Fitting a nanobody to the loops of an Aha1-like domain

How do you grip a surface that is partly oily and partly polar? The target here, an Activator of Hsp90 ATPase homologue 1/2-like C-terminal domain-containing protein, offers a tryptophan and a valine beside a short stretch of helix, flanked by loops rich in serine and glycine. A binder has to cover nonpolar surface while replacing the hydrogen bonds to water that buried polar groups give up.

Target sequence: MTAAASIMPEPVRKSITVEAPVERAFEVFTSEFGTWWPATHSIGSSPLKNAVFEPRTGGRWYEIGEDGSECEWGEVLAWEKPTRLVLAWRIGVDWRYDPNLLTEVEVRFIQVGESSTRVELEHRLLENMGDKATAARETFSSPGGWPGLLAAYANKVKAA

Starting nanobody: QVQLQESGGGLVQAGGSLRLSCAASGTISSFNAMGWYRQAPGKERELVAGIPSLDYTEYADSVKGRFTISRDNAKNTVYLQMNSLKPEDTAVYYCAVSLRPGHLEERHIDYWGQGTQVTVSS

The two are predicted to dock like this:
Amino acid sequence: MTAAASIMPEPVRKSITVEAPVERAFEVFTSEFGTWWPATHSIGSSPLKNAVFEPRTGGRWYEIGEDGSECEWGEVLAWEKPTRLVLAWRIGVDWRYDPNLLTEVEVRFIQVGESSTRVELEHRLLENMGDKATAARETFSSPGGWPGLLAAYANKVKAA
Amino acid sequence: QVQLQESGGGLVQAGGSLRLSCAASGTISSFNAMGWYRQAPGKERELVAGIPSLDYTEYADSVKGRFTISRDNAKNTVYLQMNSLKPEDTAVYYCAVSLRPGHLEERHIDYWGQGTQVTVSS
């Protein structure tokens, strides 16, 4: 065990409200994932063609490049349609897939009106990213991280 | 849209130092790769130094030990400290941004600065 002092960064927690009932909010987040995930947030060597969740616990979470190559991001840890999704995010601070790295992204969908759903996201276990965990948290919390990604998602919900 | 503003170039005698900076504005974060390329007259553009990820810096062999790249994520600014300059370092230096994390190969660069001239006299 390394004796280096480590900081245990708090989870990233973000919440937005989207203009849809919960079933639609879940559907756009999941089965339409590749339509709103920005091409600037892909880690493969080929330009992004699509990004997907396989719709089940144990399913893959990955991207597909224009050249047909696949790049793993992690997997689905819980698929509780339409209210809860938990994902393993296994991309390290070098922006590469590491099957031994676990961080978790939990997304909860809470209907708060007839066409209004609160979407709560928590990205946790960031201490597992090692001595760069605080920098990773800052990145995920920045406007180019989860806030911008959730805004893109909300715009997709609205445009349907 | 990303806009890049370079500064710090100029004329310097061999053995001297310069510090380049490149401030990025628009939709960019420490998730995105940033670095410096250079192009001497009649030569192909080459990567000088880069920060493709949170955990990695890379350098051309010709500048290792003399140049240091750093990044201020709060300002979205990348710096190139160039020490022990040689006449062969004379080139236009370009700030480069790839919006895809981990990728600074020339084909992956989405935004280029206008370039800043560095001239090293003997």

Residues are numbered sequentially along each chain, not by an antibody scheme. Every structure and binding effect here is computed, and however reasonable it looks, none has been measured.

At the start, the nanobody's CDR1 loop lies against target H41, W95 and T139, CDR2 covers target V93 to W95, and CDR3 follows the target loop from T40 to P47. All mutations are in the nanobody. Each step is built on and compared with the best design so far, the working design.

Step 1. Problem: What does F31Y/L99V/P101Y do? In CDR1, F31 rests against target H41, W95 and T139. In CDR3, L99 touches target T40, and P101 meets I43 and W95. Solution: The variant ranks lower and is dropped. It has no reliable placement on the target. Two residues beside W95 grow at once, so crowding is possible, but no single mutation can be blamed.

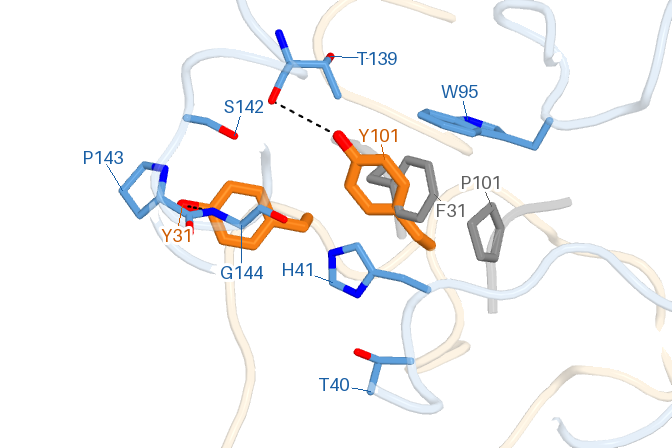
P101Y and F31Y near target H41, W95 and T139, with old side chains gray, new ones orange and target residues blue. Dashes in these pictures mark polar contacts in a single prediction; the text goes by what most predictions agree on, which may be fewer bonds.

Step 2. Problem: How does L54I/D55Y/L99F fare? In CDR2, L54 lies against target V93, W95 and A136 and shares a backbone hydrogen bond with V93. D55 also touches V93, while L99 meets T40. Solution: The set is predicted to impair binding, so the starting design stays. The modelled position is uncertain, leaving no contacts to say which mutation is responsible.

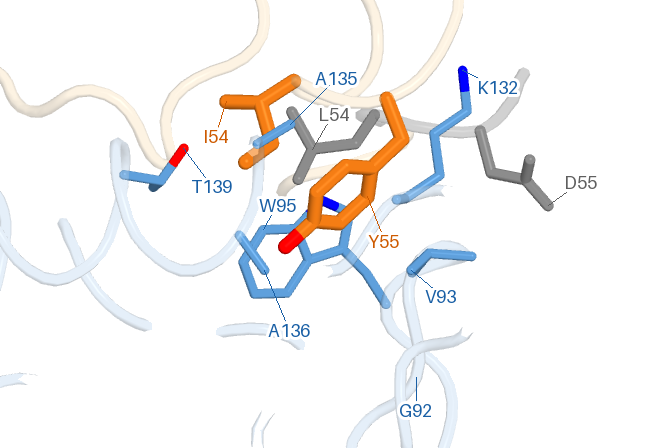
L54I and D55Y with target V93, W95, K132 and A136.

Step 3. Problem: What about D55Y alone, which puts an aromatic ring in place of the small acid beside target V93? Solution: It ranks lower and is set aside, again without a dependable binding geometry. The ring may be too bulky here. This mutation could account for step 2, whose other two mutations remain unjudged.

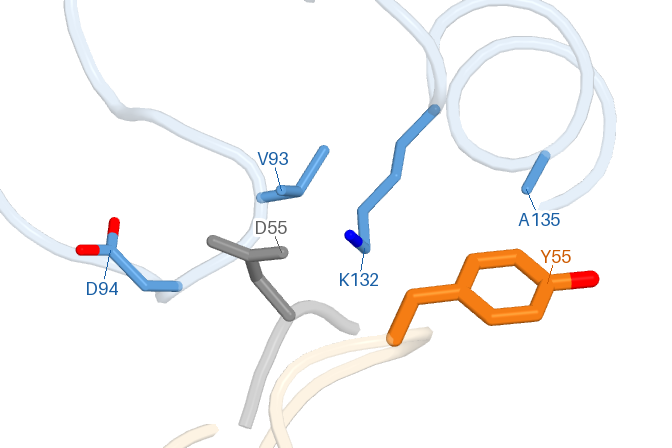
D55Y beside target V93, D94 and K132.

Step 4. Problem: What follows from N32S/L54Q/G102F? N32 in CDR1 only grazes target T40, and G102 in CDR3 grazes W95. L54 sits among target V93, W95 and A136. Solution: Binding is predicted to suffer, and the mutations are discarded. No convincing complex emerges. A polar amide in nonpolar surroundings could be costly, as could a ring replacing glycine, but the step cannot separate them.

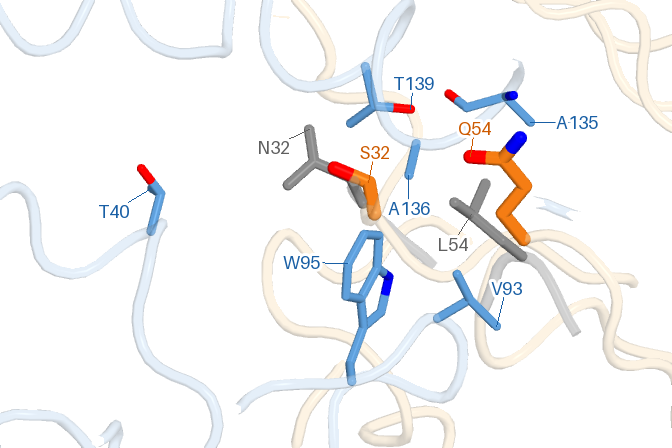
L54Q and N32S, laid onto the earlier design's pose, near target T40, V93, W95 and A136.

Step 5. Problem: How does the interface take S29D/L54Q/R100K? S29 in CDR1 brushes target G144, and L54 has the same nonpolar neighbors. R100 in CDR3 runs along target S46 and P47, hydrogen bonding to the S46 backbone. Solution: This variant ranks below the working design and is left behind. Its placement is also doubtful. L54Q is shared with step 4, which makes it a suspect, though it is never tested alone.

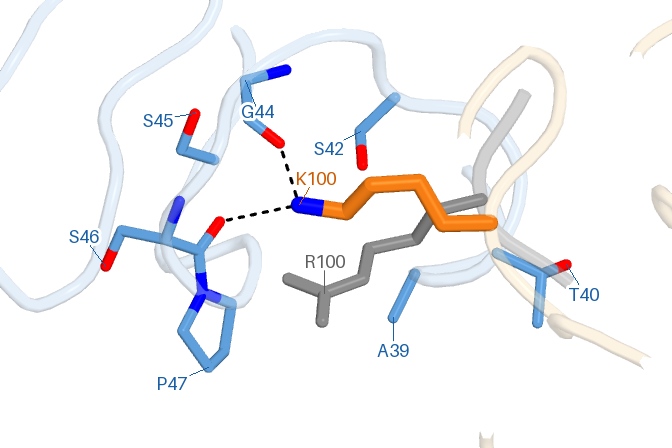
R100K along the target loop containing S42, G44, S46 and P47.

Step 6. Problem: What happens with S29F, where the serine makes only glancing contact with target G144? Solution: The mutation is predicted to improve binding and joins the working design. F29 lies against target P143 and G144, probably because proline and glycine leave a surface that a nonpolar side chain can cover. Elsewhere, nanobody Y56 gains target V93 and D94, and L54 gains A135. However, L54 loses its V93 contact and hydrogen bond, and S30 loses its bond to T139, so the effect may not be purely local.

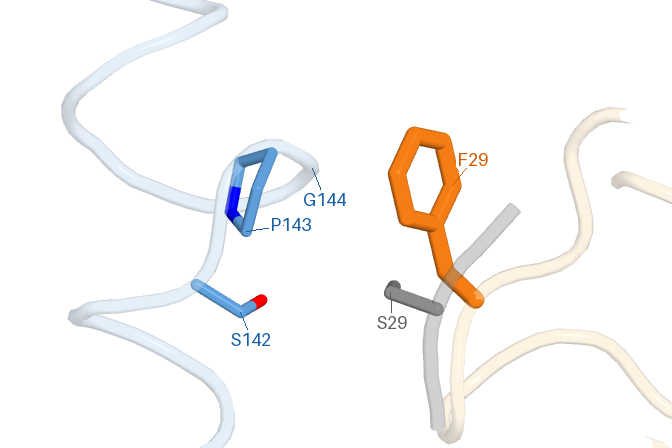
S29F next to target S142, P143 and G144.

Step 7. Problem: Does R107A matter, given that this CDR3 arginine just skims target S45? Solution: The ranking is essentially unchanged, and R107 stays. Alanine makes no lasting contact. Nanobody L54 trades target A135 for V93, and R100 picks up S42. The arginine seems to contribute little at this edge.

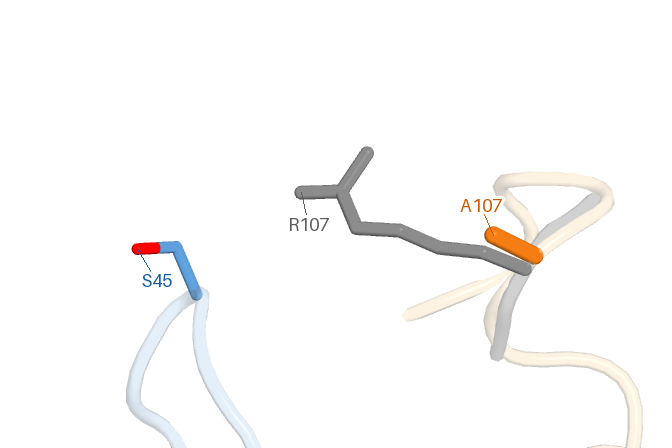
R107A near target S45.

Step 8. Problem: What comes of F31L/S53G/Y56W? F31 touches target H41, W95, T139 and G144. In CDR2, S53 meets target D94 and W95 and hydrogen bonds to the V93 backbone, while Y56 contacts V93, D94 and K132. Solution: The trio ranks higher and is carried forward. L31 keeps H41, W95 and G144, G53 makes only faint contact, and W56 rests on D94. Nanobody L54 gives up A135 but has its contact and backbone bond with V93, and S30 again bonds to T139. Smaller residues around W95 may let the loops settle better, though the credit belongs to the set.

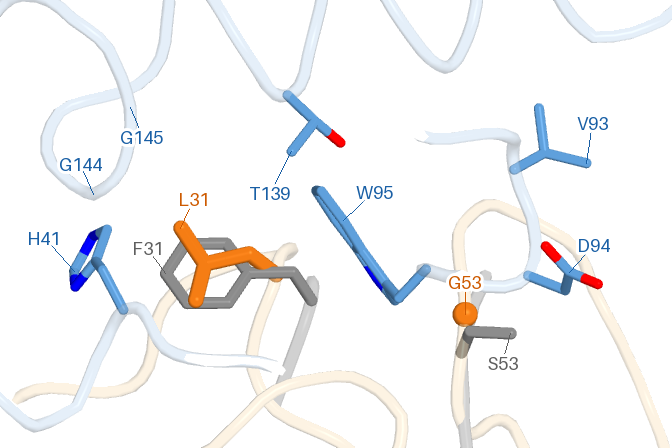
F31L and S53G around target H41, V93, D94 and W95.

Step 9. Problem: What does L54I do by itself? The leucine now touches target V93, W95, A136 and T139, with its backbone bonded to V93. Solution: It is predicted to improve binding by a wide margin, and is kept. I54 retains all those interactions and adds A135, while neighboring D55 gains a backbone hydrogen bond to target K132. Isoleucine branches closer to the backbone than leucine, a shape that probably fits better between W95 and the helix. The same mutation was part of step 2, so a losing combination can contain a useful change.

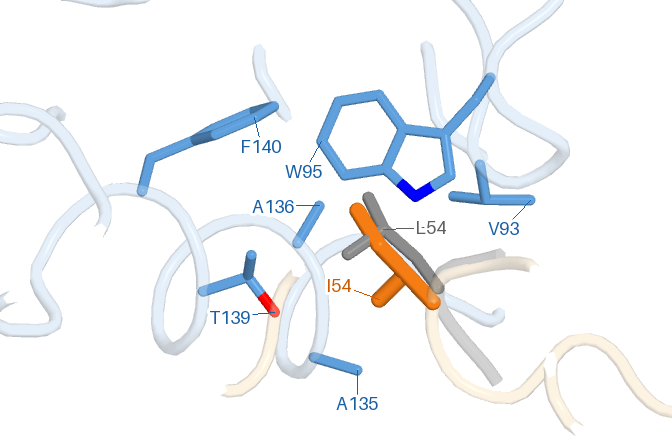
L54I among target V93, W95, A135, A136 and T139.

Step 10. Problem: What is the effect of F29L on the position covering target P143 and G144? Solution: The two designs rank about level, and F29 remains. Leucine holds G144 but lets go of P143. Apparently, neither the aromatic ring nor the proline contact is essential.

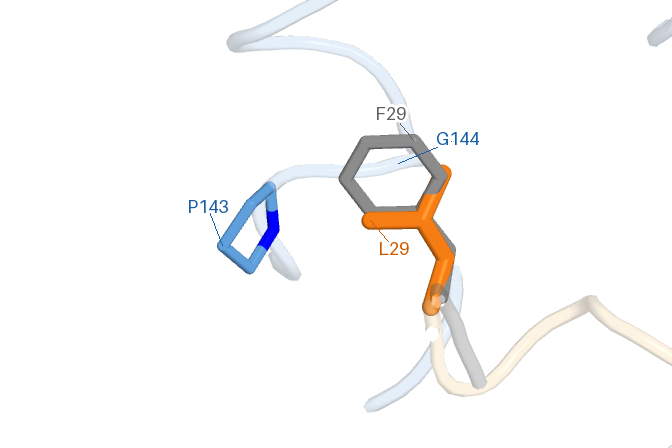
F29L beside target P143 and G144.

Step 11. Problem: How does L31P play out, with the leucine lying against target H41, W95 and G144? Solution: It is predicted to impair binding, so L31 stays. Proline keeps H41 and W95, but both it and nanobody F29 lose G144. Its shorter reach and constrained backbone may pull CDR1 off that loop. A new salt bridge between nanobody D55 and target K132 does not make up the difference.

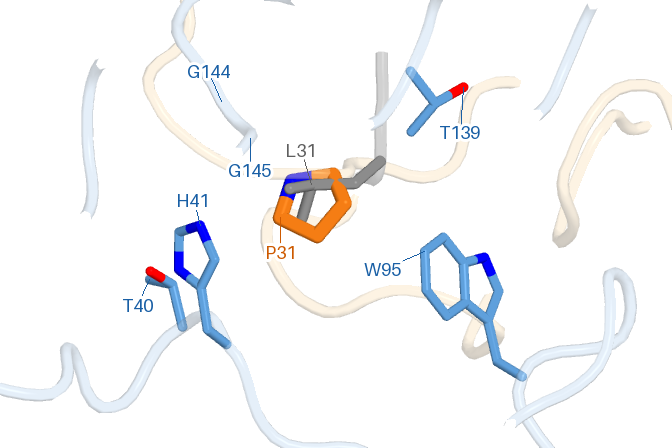
L31P near target H41, W95 and G144.

Step 12. Problem: What does G53F bring to a spot where glycine only brushes target V93 and W95? Solution: The design ranks lower, and glycine is retained. F53 does contact both residues, and nanobody P101 gains a backbone hydrogen bond to W95. But L31 and I54 both lose W95, and I54 loses its backbone bond to V93. The ring seems to displace its neighbors, costing more than it adds.

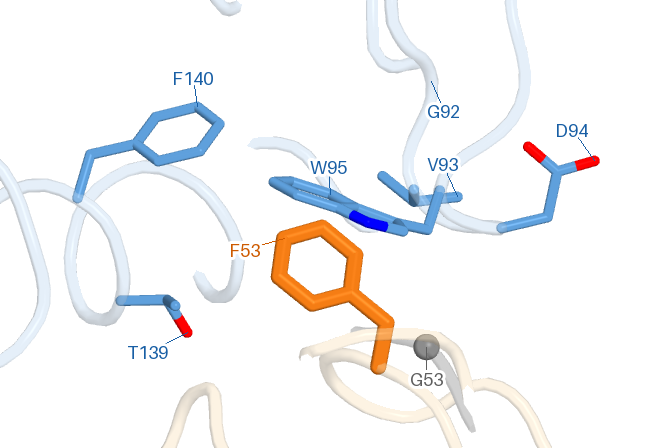
G53F with target V93, D94 and W95.

Step 13. Problem: Where does F29L/S30A/L99Q lead? F29 covers target P143 and G144, S30 now hydrogen bonds to S142, and L99 touches T40. Solution: The combination is predicted to improve binding and becomes the working design. L29 keeps G144, A30 lies against T139 without the serine's hydrogen bond, and Q99 still meets T40. Since F29L alone was neutral, the gain probably involves one or both of the others. Alanine may suit the methyl group of T139, and glutamine the polar setting of T40, but the contacts do not settle it.

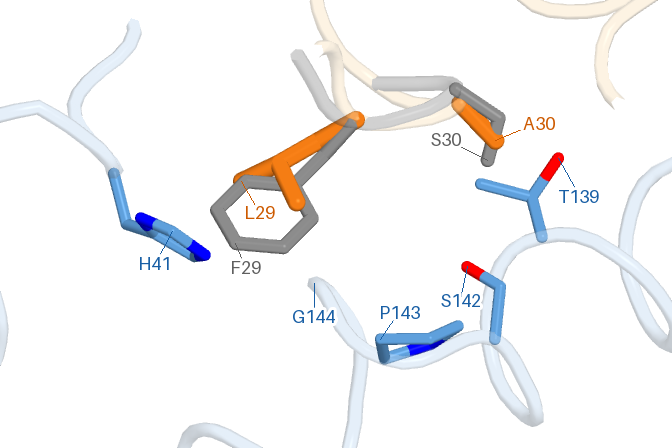
F29L and S30A near target T139, S142, P143 and G144.

Step 14. Problem: What results from L31E/P101Y/G102I? L31 contacts target H41, W95 and G144, P101 meets S42 and W95, and G102 lightly touches D94 and W95. Solution: The variant ranks far lower and is rejected. It finds no trustworthy position on the target. All three mutations border W95, where a buried charge or extra bulk could be costly. P101Y also appeared in step 1, but is never isolated.

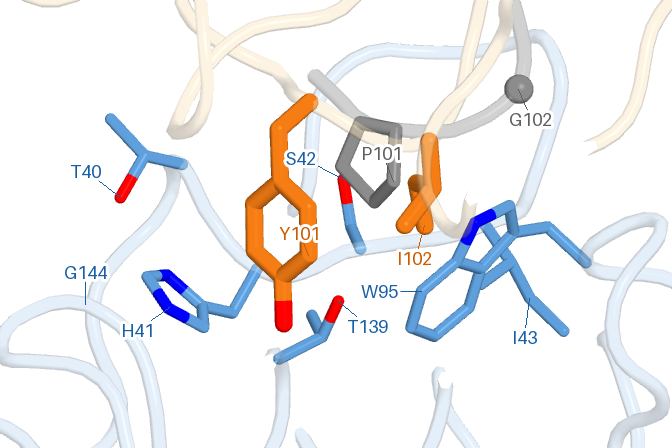
P101Y and G102I near target H41, S42, I43 and W95.

Step 15. Problem: What does L29Y/D55Q/R100Q change? L29 touches target G144, and D55 lies against K132 with a backbone hydrogen bond to it. R100 now contacts target T40 and hydrogen bonds to S42 and the G44 backbone. Solution: Predicted binding is about the same, so the working design stands. Y29 covers P143 and G144, Q55 touches K132 and A135, and Q100 bonds to S42 and to the backbones of S42 and G44. Nanobody H103 loses its packing against I43. Hydrogen bonding may matter more than charge at position 100, although gains and losses could be cancelling.

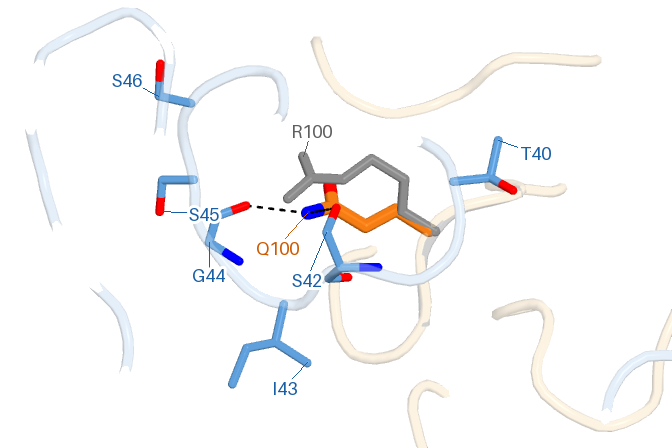
R100Q beside target S42, I43 and G44.

Step 16. Problem: How does L31H/R100T/H108N compare? L31 rests against target H41, W95 and G144, R100 touches T40 and bonds to S42 and G44, and H108 in CDR3 hydrogen bonds to the S45 backbone. Solution: It ranks lower and is not adopted. H31 gains a bond to the T40 backbone but loses G144. T100 keeps only T40, N108 has no persistent contact, and nanobody H103 shifts its packing from I43 to G44. The shorter CDR3 side chains probably cannot reach their former partners, though L31H may share the cost.

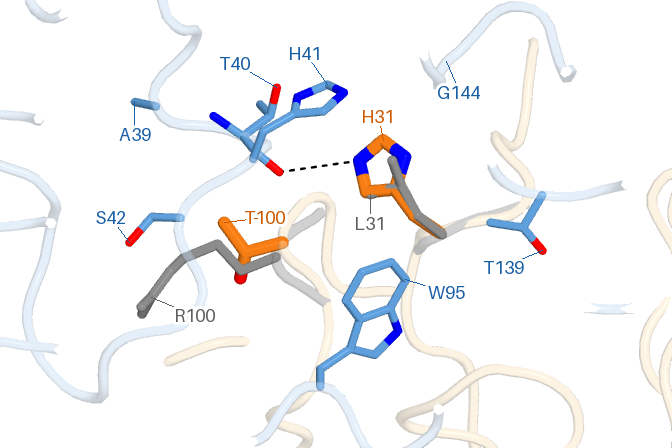
L31H and R100T near target T40, H41, S42 and W95.

The best design overall comes from step 13 and carries S29L/S30A/F31L/S53G/L54I/Y56W/L99Q. It ranks far higher than the start, and its interface is modelled with confidence.

Final nanobody: QVQLQESGGGLVQAGGSLRLSCAASGTILALNAMGWYRQAPGKERELVAGIPGIDWTEYADSVKGRFTISRDNAKNTVYLQMNSLKPEDTAVYYCAVSQRPGHLEERHIDYWGQGTQVTVSS

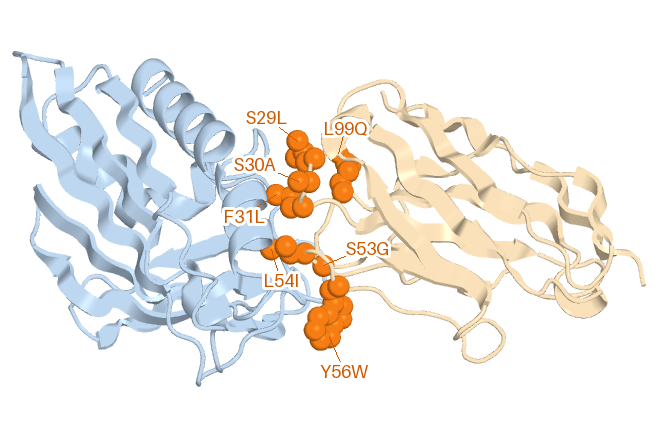
The whole final complex, with the target pale blue, the nanobody pale orange and side chains that differ from the start as orange spheres.

So what does this target want? The predictions favor a close nonpolar fit around its W95. The clearest preference is isoleucine at nanobody position 54, which in the final model contacts target V93, W95, A135, A136, T139 and F140 while bonding to the V93 backbone. Around it, the favored design has glycine at 53, leucine at 31 and proline at 101. Position 29 does well with leucine or phenylalanine over target G144. A30, W56 and Q99 belong to successful combinations, but their individual worth is unknown.

Along the target loop from S42 to S45, the predictions favor polar side chains that reach its hydrogen-bonding groups: arginine or perhaps glutamine at 100, with histidines at 103 and 108. They disfavor phenylalanine at 53, proline at 31 and, at least in the starting design, tyrosine at 55. With less certainty, since these changes came only in groups, they also argue against polar residues at 31 or 54, added bulk at 101 or 102, and shorter side chains at 100 and 108.